Mutating a minibinder against a large polyvalent protein associated domain

The target was Large polyvalent protein associated domain-containing protein, possibly a single domain of it.

Target sequence: MGGEGRMKYKCIKEMCLPKCDGDGFEIPNEYGFVTVGSIWERDDGTSFIGGDVHLDSLNDDSDFGWLEMPLEDLRENFVLIE

Starting minibinder: NPAANAAPAGADPLRRIRRNVIRQVRRGGGSPAMYRRALRIINRLLRQEPDDRELRALQLRVLAELGIPESEAERQ

The two are predicted to dock like this:
């Protein structure tokens, strides 16, 4: 059992999001995409900026290294796969 | 890969950041690294809204958790 098997999510609805710096503040006029089918791993210990959940990218090519969002946005745009 | 990346677009991102940093500090029990990050965020918010009394109070609490004297913090 151990610490392995953090929850993984797949994006089911494309999102266009503003890019932010390391503290979560928007970088003007910079946007990226969370693409349908992209895979993310939930890490509950570090959500500071975007609400309830923190997701780290497991994708080889992604505009974003991590996302933070309220639980309602997770439920709307992602599906649990592990 | 350096990209710090966003919370989702929505109503007033600064209000969302404010709410979340207040919540995290009020939970307590954080590490010094967590409190240093919270302080950076609070200071950036206060540059936008210097008269935010709730954030000022939160700033003082975080400084106390980090052992930083108030006089040193005023230089920021």
């Amino acid at each position: 059992m151990g610490g392995e098997g953090r929850m993984k999510y797949k994006c089911i609805k494309e999102m266009c999001l503003p890019k932010c710096d390391g503290d979560g503040f928007e970088i003007p006029n910079e946007y990226g995409f969370v693409t349908v089918g992209s895979i993310w791993e939930r890490d509950d210990g570090t959500s500071f900026i975007g609400g309830d959940v923190h997701l780290d990218s497991l994708n080889d090519d992604s505009d974003f290294g991590w996302l933070e969002m309220p639980l309602e946005d997770l439920r709307e745009n992602f599906v649990l796969i592990e | 890969n350096p990209a710090a990346n966003a919370a989702p677009a929505g109503a007033d991102p600064l209000r969302r950041i404010r709410r979340n940093v207040i919540r995290q500090v009020r939970r307590g029990g954080g590490s010094p690294a967590m409190y240093r990050r919270a302080l950076r965020i609070i200071n950036r918010l206060l540059r936008q809204e210097p008269d935010d009394r709730e954030l000022r109070a939160l700033q003082l609490r975080v400084l106390a958790e980090l052992g930083i004297p108030e006089s040193e913090a005023e230089r920021q």

Every structure and every change in binding described here came from prediction, not measurement.

Round 1 put N5D and P8F into the starting binder, which had no reliable placement on the target and hence no assignable contacts for Asn5 or Pro8. The result was a far better predicted binder and became the parent. Asp5 made backbone hydrogen bonds with target Gly65 and Trp66, while Phe8, on a short strand, lay against target Ile49, Glu68, Met69 and Pro70. Replacing proline plausibly helped the strand pair and supplied an aromatic anchor, though neither mutation was tested alone.

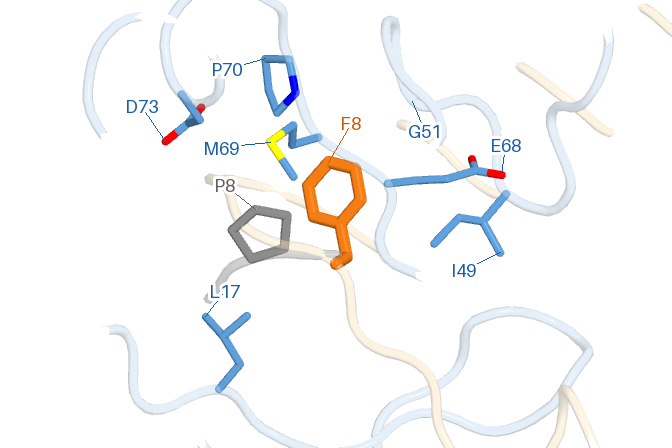
P8F near target Ile49, Glu68, Met69 and Pro70, with the old side chain gray, the new one orange and target residues blue. In every panel, a dashed line is a polar contact in that particular model; the discussion ignores those that don't recur across predictions.

Round 2 combined D5V and F8Y, at those same sites, with L14P and E74D. Binder Leu14 had touched target Phe25, and Glu74 had no lasting partner. This was a far poorer predicted binder than the parent. Val5 lost the backbone bond to target Trp66, Tyr8 lost Pro70, and Pro14 left Phe25. The proline may also have disturbed the first helix.

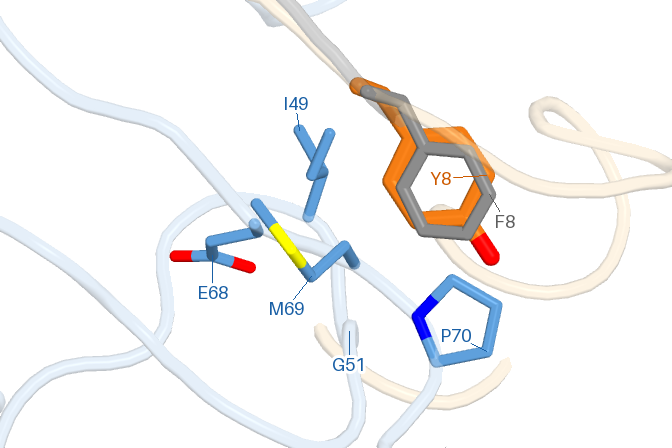
F8Y beside target Ile49, Glu68, Met69 and Pro70.

In round 3, F8H changed the ring lying against target Ile49, and I17S changed a first-helix residue resting on target Gly24 and Phe25. A far poorer predicted binder resulted, with no dependable docking. Both mutations made hydrophobic contact residues more polar, which probably made them less favorable to bury.

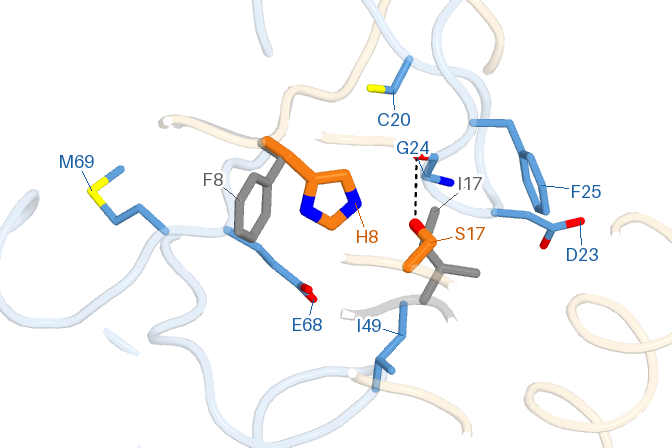
F8H and I17S with target Gly24, Phe25, Ile49 and Glu68.

Round 4 joined F8Y to I41A, L45F and Q48L. On the binder's second helix, Ile41 had met target Asp23 and Phe25, Leu45 had leaned on Phe25, and Gln48 had grazed it. The variant was a much poorer predicted binder and could not be placed reliably. Reshaping the surface around Phe25 may have spoiled the fit, although Tyr8 could also have contributed.

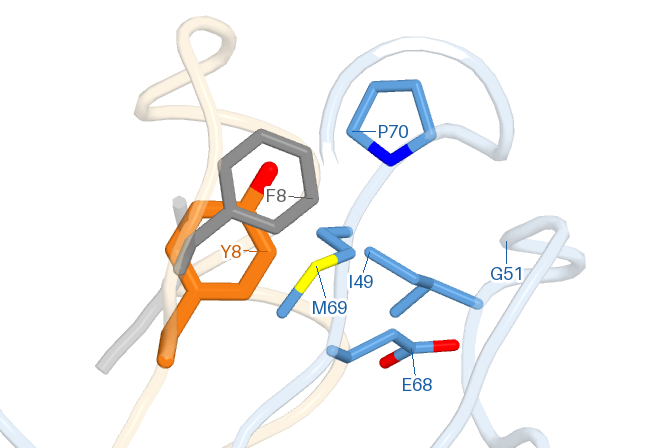
F8Y among target Ile49, Gly51, Glu68 and Met69.

Round 5 tried R16K, R44K and L45H. Binder Arg16 had formed a salt bridge with target Asp52, Arg44 had bridged to target Asp21 and Asp23, and both Arg44 and Leu45 had touched target Phe25. This gave a far poorer predicted binder with no clear binding mode. Lysine preserves charge but lacks arginine's flat, hydrogen-bonding guanidinium group, and histidine is more polar than leucine; either difference could have mattered.

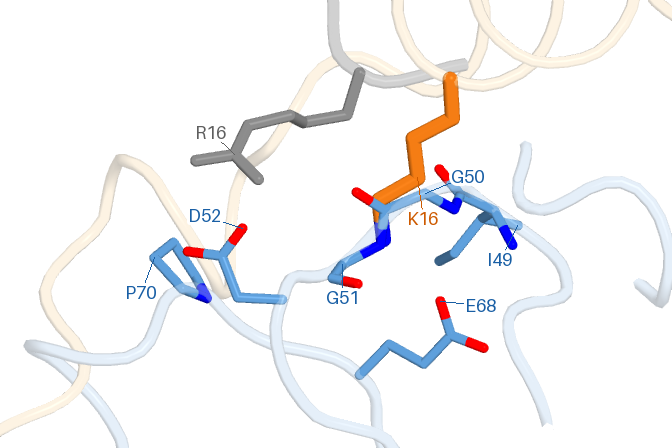
R16K near target Ile49, Asp52 and Pro70.

Round 6 brought P13S, N20H, I41V and R44F. Binder Pro13 had brushed target Glu26, Asn20 had lain against target Ile49 and Gly50, and Ile41 and Arg44 had shared target Asp23 and Phe25. It was a much poorer predicted binder, and its position was uncertain. Phenylalanine cannot replace arginine's salt bridges, a likely cost beside this acidic loop.

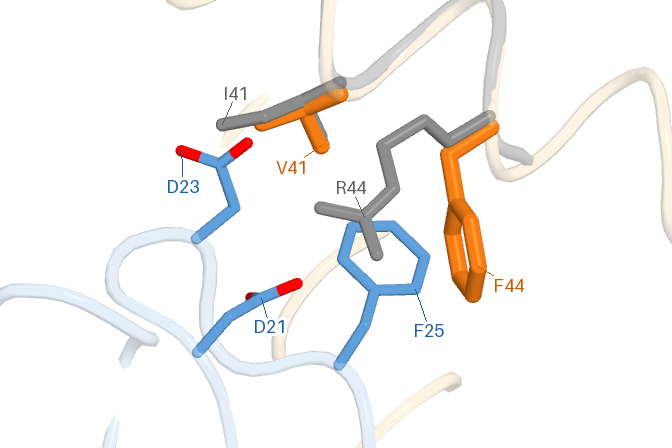
R44F and I41V with target Asp21, Asp23 and Phe25.

In round 7, D5A, I17L and N20I altered residues that had contacted the target at Gly65 and Trp66, Gly24 and Phe25, and Ile49 and Gly50, respectively. The combination was a far poorer predicted binder, lacking a trustworthy pose. Asp5 had bonded through its backbone, which alanine retains, so those contacts did not explain the loss. Leucine's different branching may have fitted Phe25 less well.

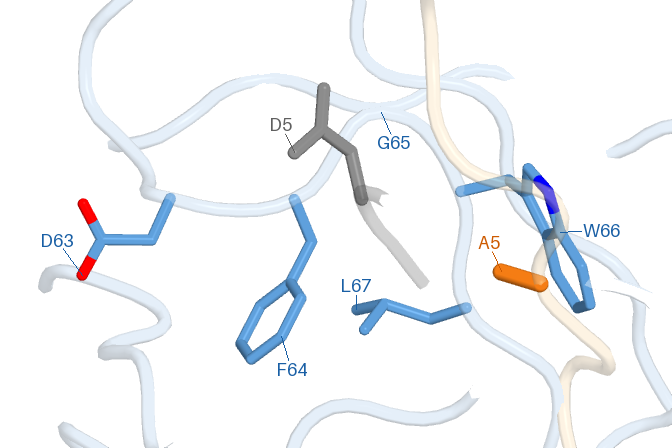
D5A beside target Phe64, Gly65 and Trp66.

Round 8 introduced P2Y and A9Y. Binder Pro2 had just reached target Trp66, while Ala9 had touched target Leu17 and Met69 and paired with the Glu68 backbone. The double mutant was a poorer predicted binder. Tyr9 kept those contacts and added target Met15 and Asp73, but Tyr2 found no stable partner, and binder Arg16 lost its bridge to target Asp52. Accommodating a large ring may have cost contacts elsewhere.

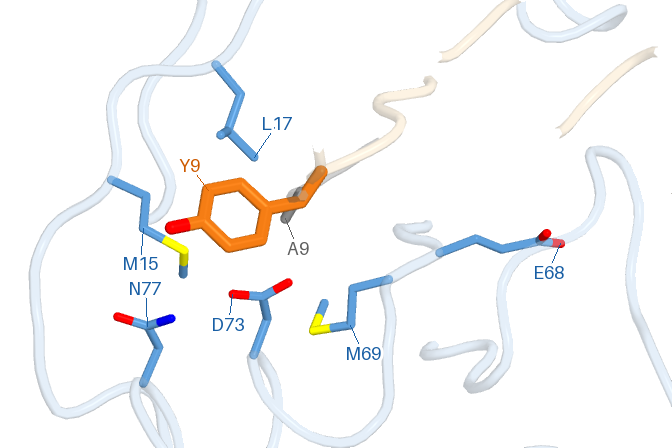
A9Y with target Met15, Leu17, Met69 and Asp73.

Round 9 made A3L, A9T, N20R and L60R. Binder Ala3 had touched target Asp21, Ala9 had sat against target Leu17 and Met69, Asn20 had met target Ile49 and Gly50, and Leu60 had no persistent contact. This produced a better predicted binder, and all four mutations entered the parent. Leu3 spread across target Gly22, Asp23, Gly24, Phe48 and Trp66, and Arg20 also met Phe48. Thr9 kept alanine's contacts, reached target Met15 and hydrogen-bonded to target Asp73, while Arg60 stayed unengaged. Binder Phe8 exchanged target Ile49 and Met69 for Cys20 and Trp66. Leucine's broader packing and threonine's small polar side chain were plausible contributors, but their shares could not be separated.

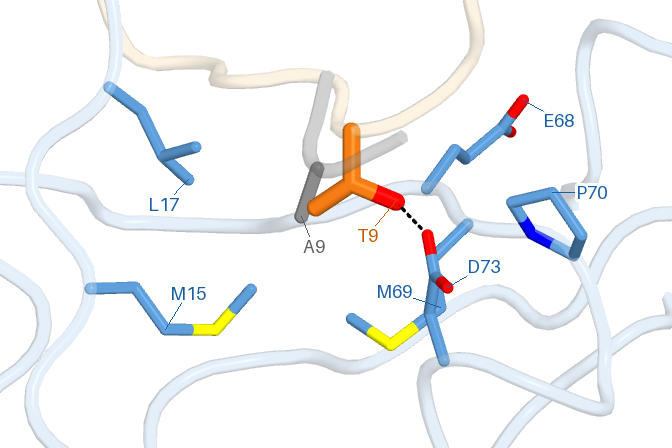
A9T with target Met15, Leu17, Met69 and Asp73.

Round 10 paired A4D with A7L. Binder Ala4 had skimmed target Cys20, Asp21 and Gly22; Ala7 had nestled against target Leu17 and Phe64 while bonding to the backbones of Trp66 and Glu68. The pair made a far poorer predicted binder with no settled placement. Leucine may have crowded the paired strands, and Asp4 may have been repelled by target Asp21.

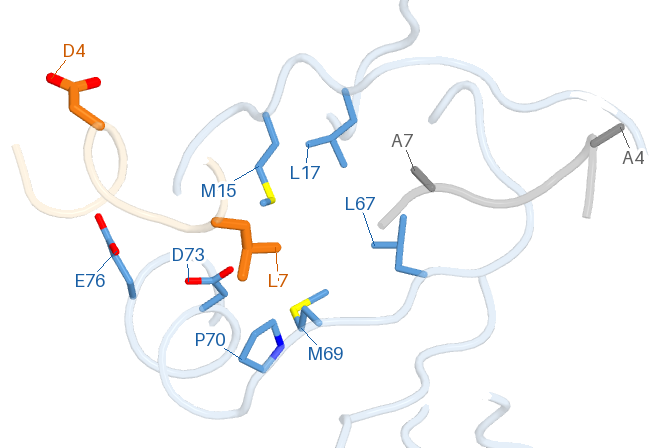
A7L and A4D with target Leu17, Leu67 and Met69.

In round 11, L14F and L45F replaced two binder leucines that had both touched target Phe25. The outcome was a much poorer predicted binder, without a credible docked structure. The added rings may have been too bulky to fit together around the target's own.

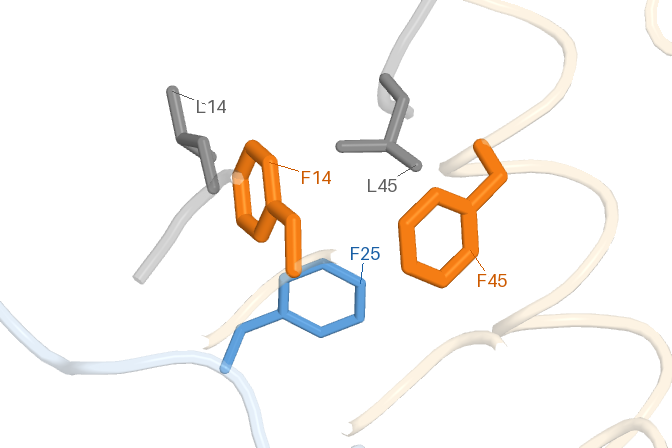
L14F and L45F around target Phe25.

Round 12 tested D5S, A6G, G10A and R44Q. Binder Asp5 had bonded to target Gly65, Ala6 had touched target Trp66, Gly10 had grazed target Pro70, and Arg44 had bridged to target Asp21 and Asp23. This was a far poorer predicted binder, and it shifted on the target. Ser5 kept a backbone bond to Gly65, Gly6 made one to target Cys20, and Ala10 met Pro70. Gln44 retained target Phe25 but no salt bridges, and binder Leu3 lost target Asp23 and Gly24. A looser hold on the acidic loop was a likely cause.

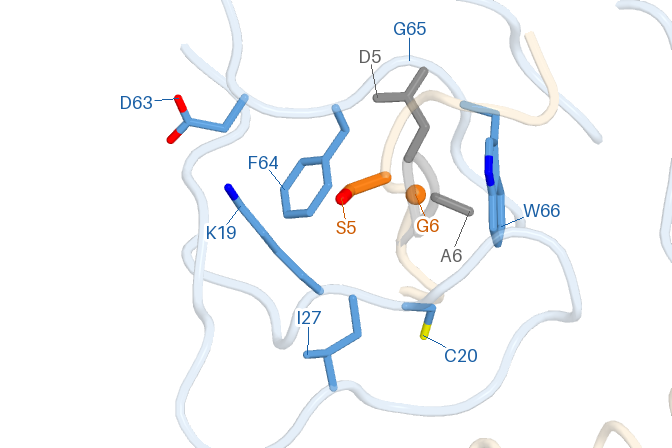
D5S and A6G near target Cys20, Gly65 and Trp66.

Round 13 combined A7I, R20L, R37D and R44Q. Binder Ala7 had faced target Leu17 and Phe64, while the three arginines had engaged, in order, target Phe48, the Gly22 backbone, and Asp21 with Asp23. A far poorer predicted binder emerged, with no reliable orientation. Removing positive charge and adding an aspartate near the acidic loop probably hurt, as might the extra bulk on the strand.

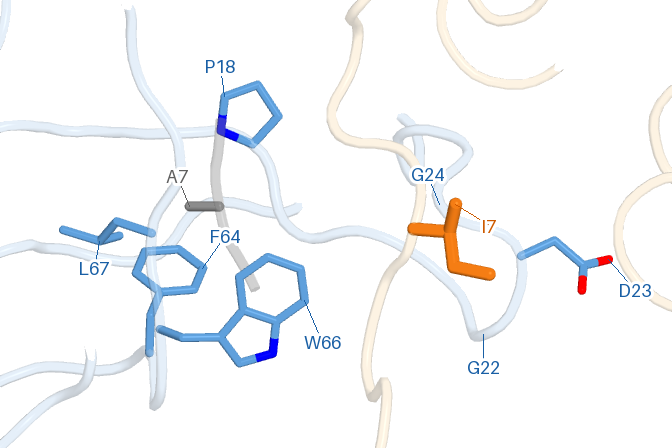
A7I with target Pro18, Phe64, Trp66 and Leu67.

Round 14 made P2K and R23L. Binder Pro2 had hydrogen-bonded through its backbone to target Trp66, and Arg23 had lightly contacted target Ile49 and Gly50. The variant proved a much poorer predicted binder. In its shifted pose, Lys2 bonded to the target Gly65 backbone, Leu23 had no lasting contact, and binder Leu3 lost target Asp23, Gly24 and Trp66. Proline's rigidity may have helped hold the neighboring leucine in place.

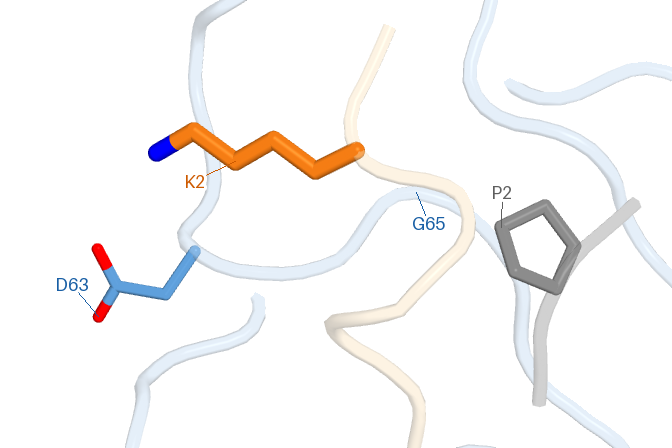
P2K near target Asp63 and Gly65.

Round 15 brought G10E, L14I, R37F and L45F. Binder Gly10 had brushed target Pro70, both leucines had touched target Phe25, and Arg37 had bonded to the target Gly22 backbone. Together they gave a far poorer predicted binder whose docking was unresolved. Phe37 could not supply arginine's side-chain hydrogen bond, and Phe45 was again a possible source of crowding.

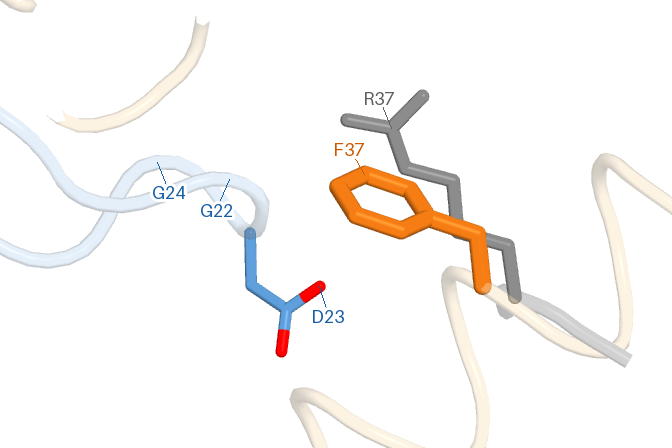
R37F beside target Gly22, Asp23 and Gly24.

Round 16 tried L14Y, R15E and S71E. Of the original binder residues, only Leu14 had made a steady contact, with target Phe25. This was a better predicted binder and became the parent. None of the new side chains engaged the target consistently. Elsewhere, binder Arg16 gained packing against target Phe48, Arg23 bonded to that residue's backbone, and Thr9 lost target Met15. The mutated residues' contacts did not explain the gain, which may have been indirect.

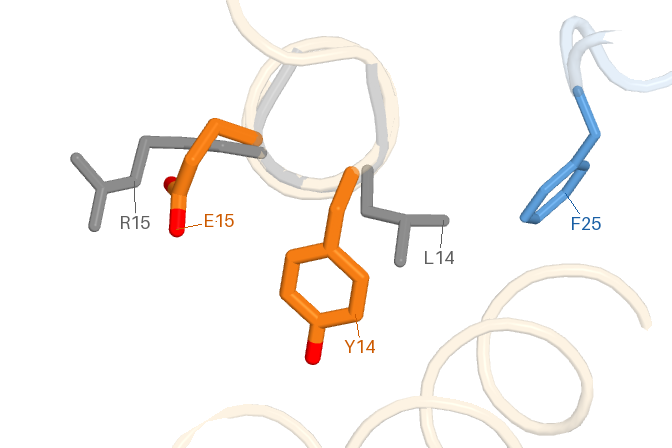
L14Y and R15E with target Phe25.

In round 17, the mutations were L3I, A4R and L45W. Binder Leu3 had spanned the target's acidic loop, Phe48 and Trp66, Ala4 had skimmed that loop, and Leu45 had rested on target Phe25. The result was a much poorer predicted binder with no convincing pose. Isoleucine may have failed to reproduce leucine's fit, or either larger side chain may have lacked room.

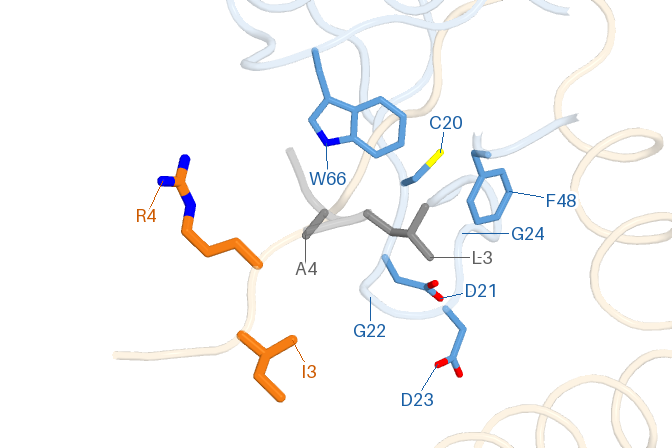
A4R and L3I near target Asp21, Asp23, Phe48 and Trp66.

Round 18 combined A7K, R16L, R23E and I41V. Binder Ala7 had touched target Leu17 and Phe64, both arginines had engaged target Phe48, and Ile41 had met target Asp23 and Phe25. It was a far poorer predicted binder and could not be positioned with confidence. A long, charged lysine probably suited alanine's hydrophobic site badly, and losing the arginines may have compounded that.

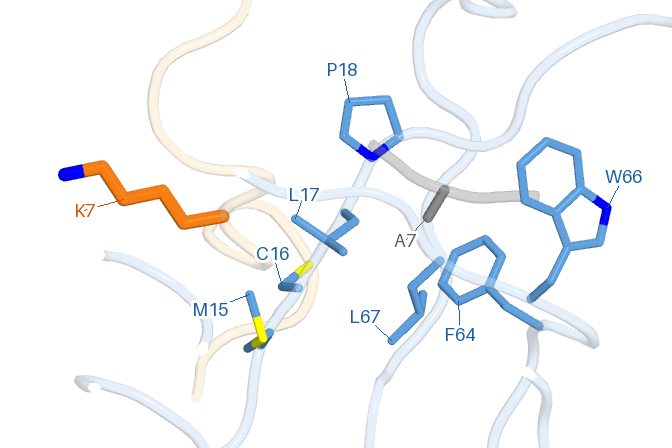
A7K among target Leu17, Phe64 and Trp66.

The best design overall came from round 16. It was a far better predicted binder than the start, had a confidently modelled interface, and carried A3L, N5D, P8F, A9T, L14Y, R15E, N20R, L60R and S71E.

Final sequence: NPLADAAFTGADPYERIRRRVIRQVRRGGGSPAMYRRALRIINRLLRQEPDDRELRALQRRVLAELGIPEEEAERQ

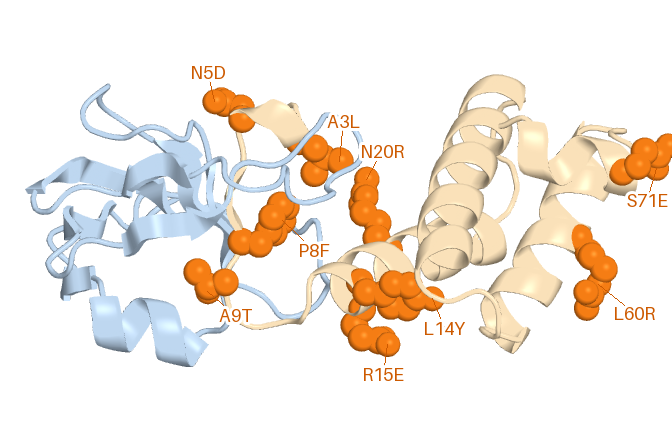
The final complex, with the target pale blue, the binder pale orange and side chains differing from the start as orange spheres.

The predictions favored a binder whose N-terminal segment paired, backbone to backbone, with target Gly65, Trp66 and Glu68. Along it they favored Pro2, Leu3 reaching target Phe48 and Trp66, Asp5, a small Ala7 against target Leu17 and Phe64, a nonpolar aromatic Phe8, and a compact Thr9 bonding to target Asp73. On the helices, they favored aliphatic Ile17, Ile41 and Leu45 around target Phe25. Binder arginines served two further patches: Arg16, Arg20 and Arg23 engaged target Phe48, while Arg37, Arg40 and Arg44 held the acidic loop from target Asp21 to Asp23.

Because mutations always came in groups, the preferences at single positions remained inferences. With that caution, the predictions argued against enlarging binder positions 4, 7 or 45, putting a more polar ring at 8, shrinking 41, replacing Pro2 or Asp5, or giving up the arginines facing the acidic loop.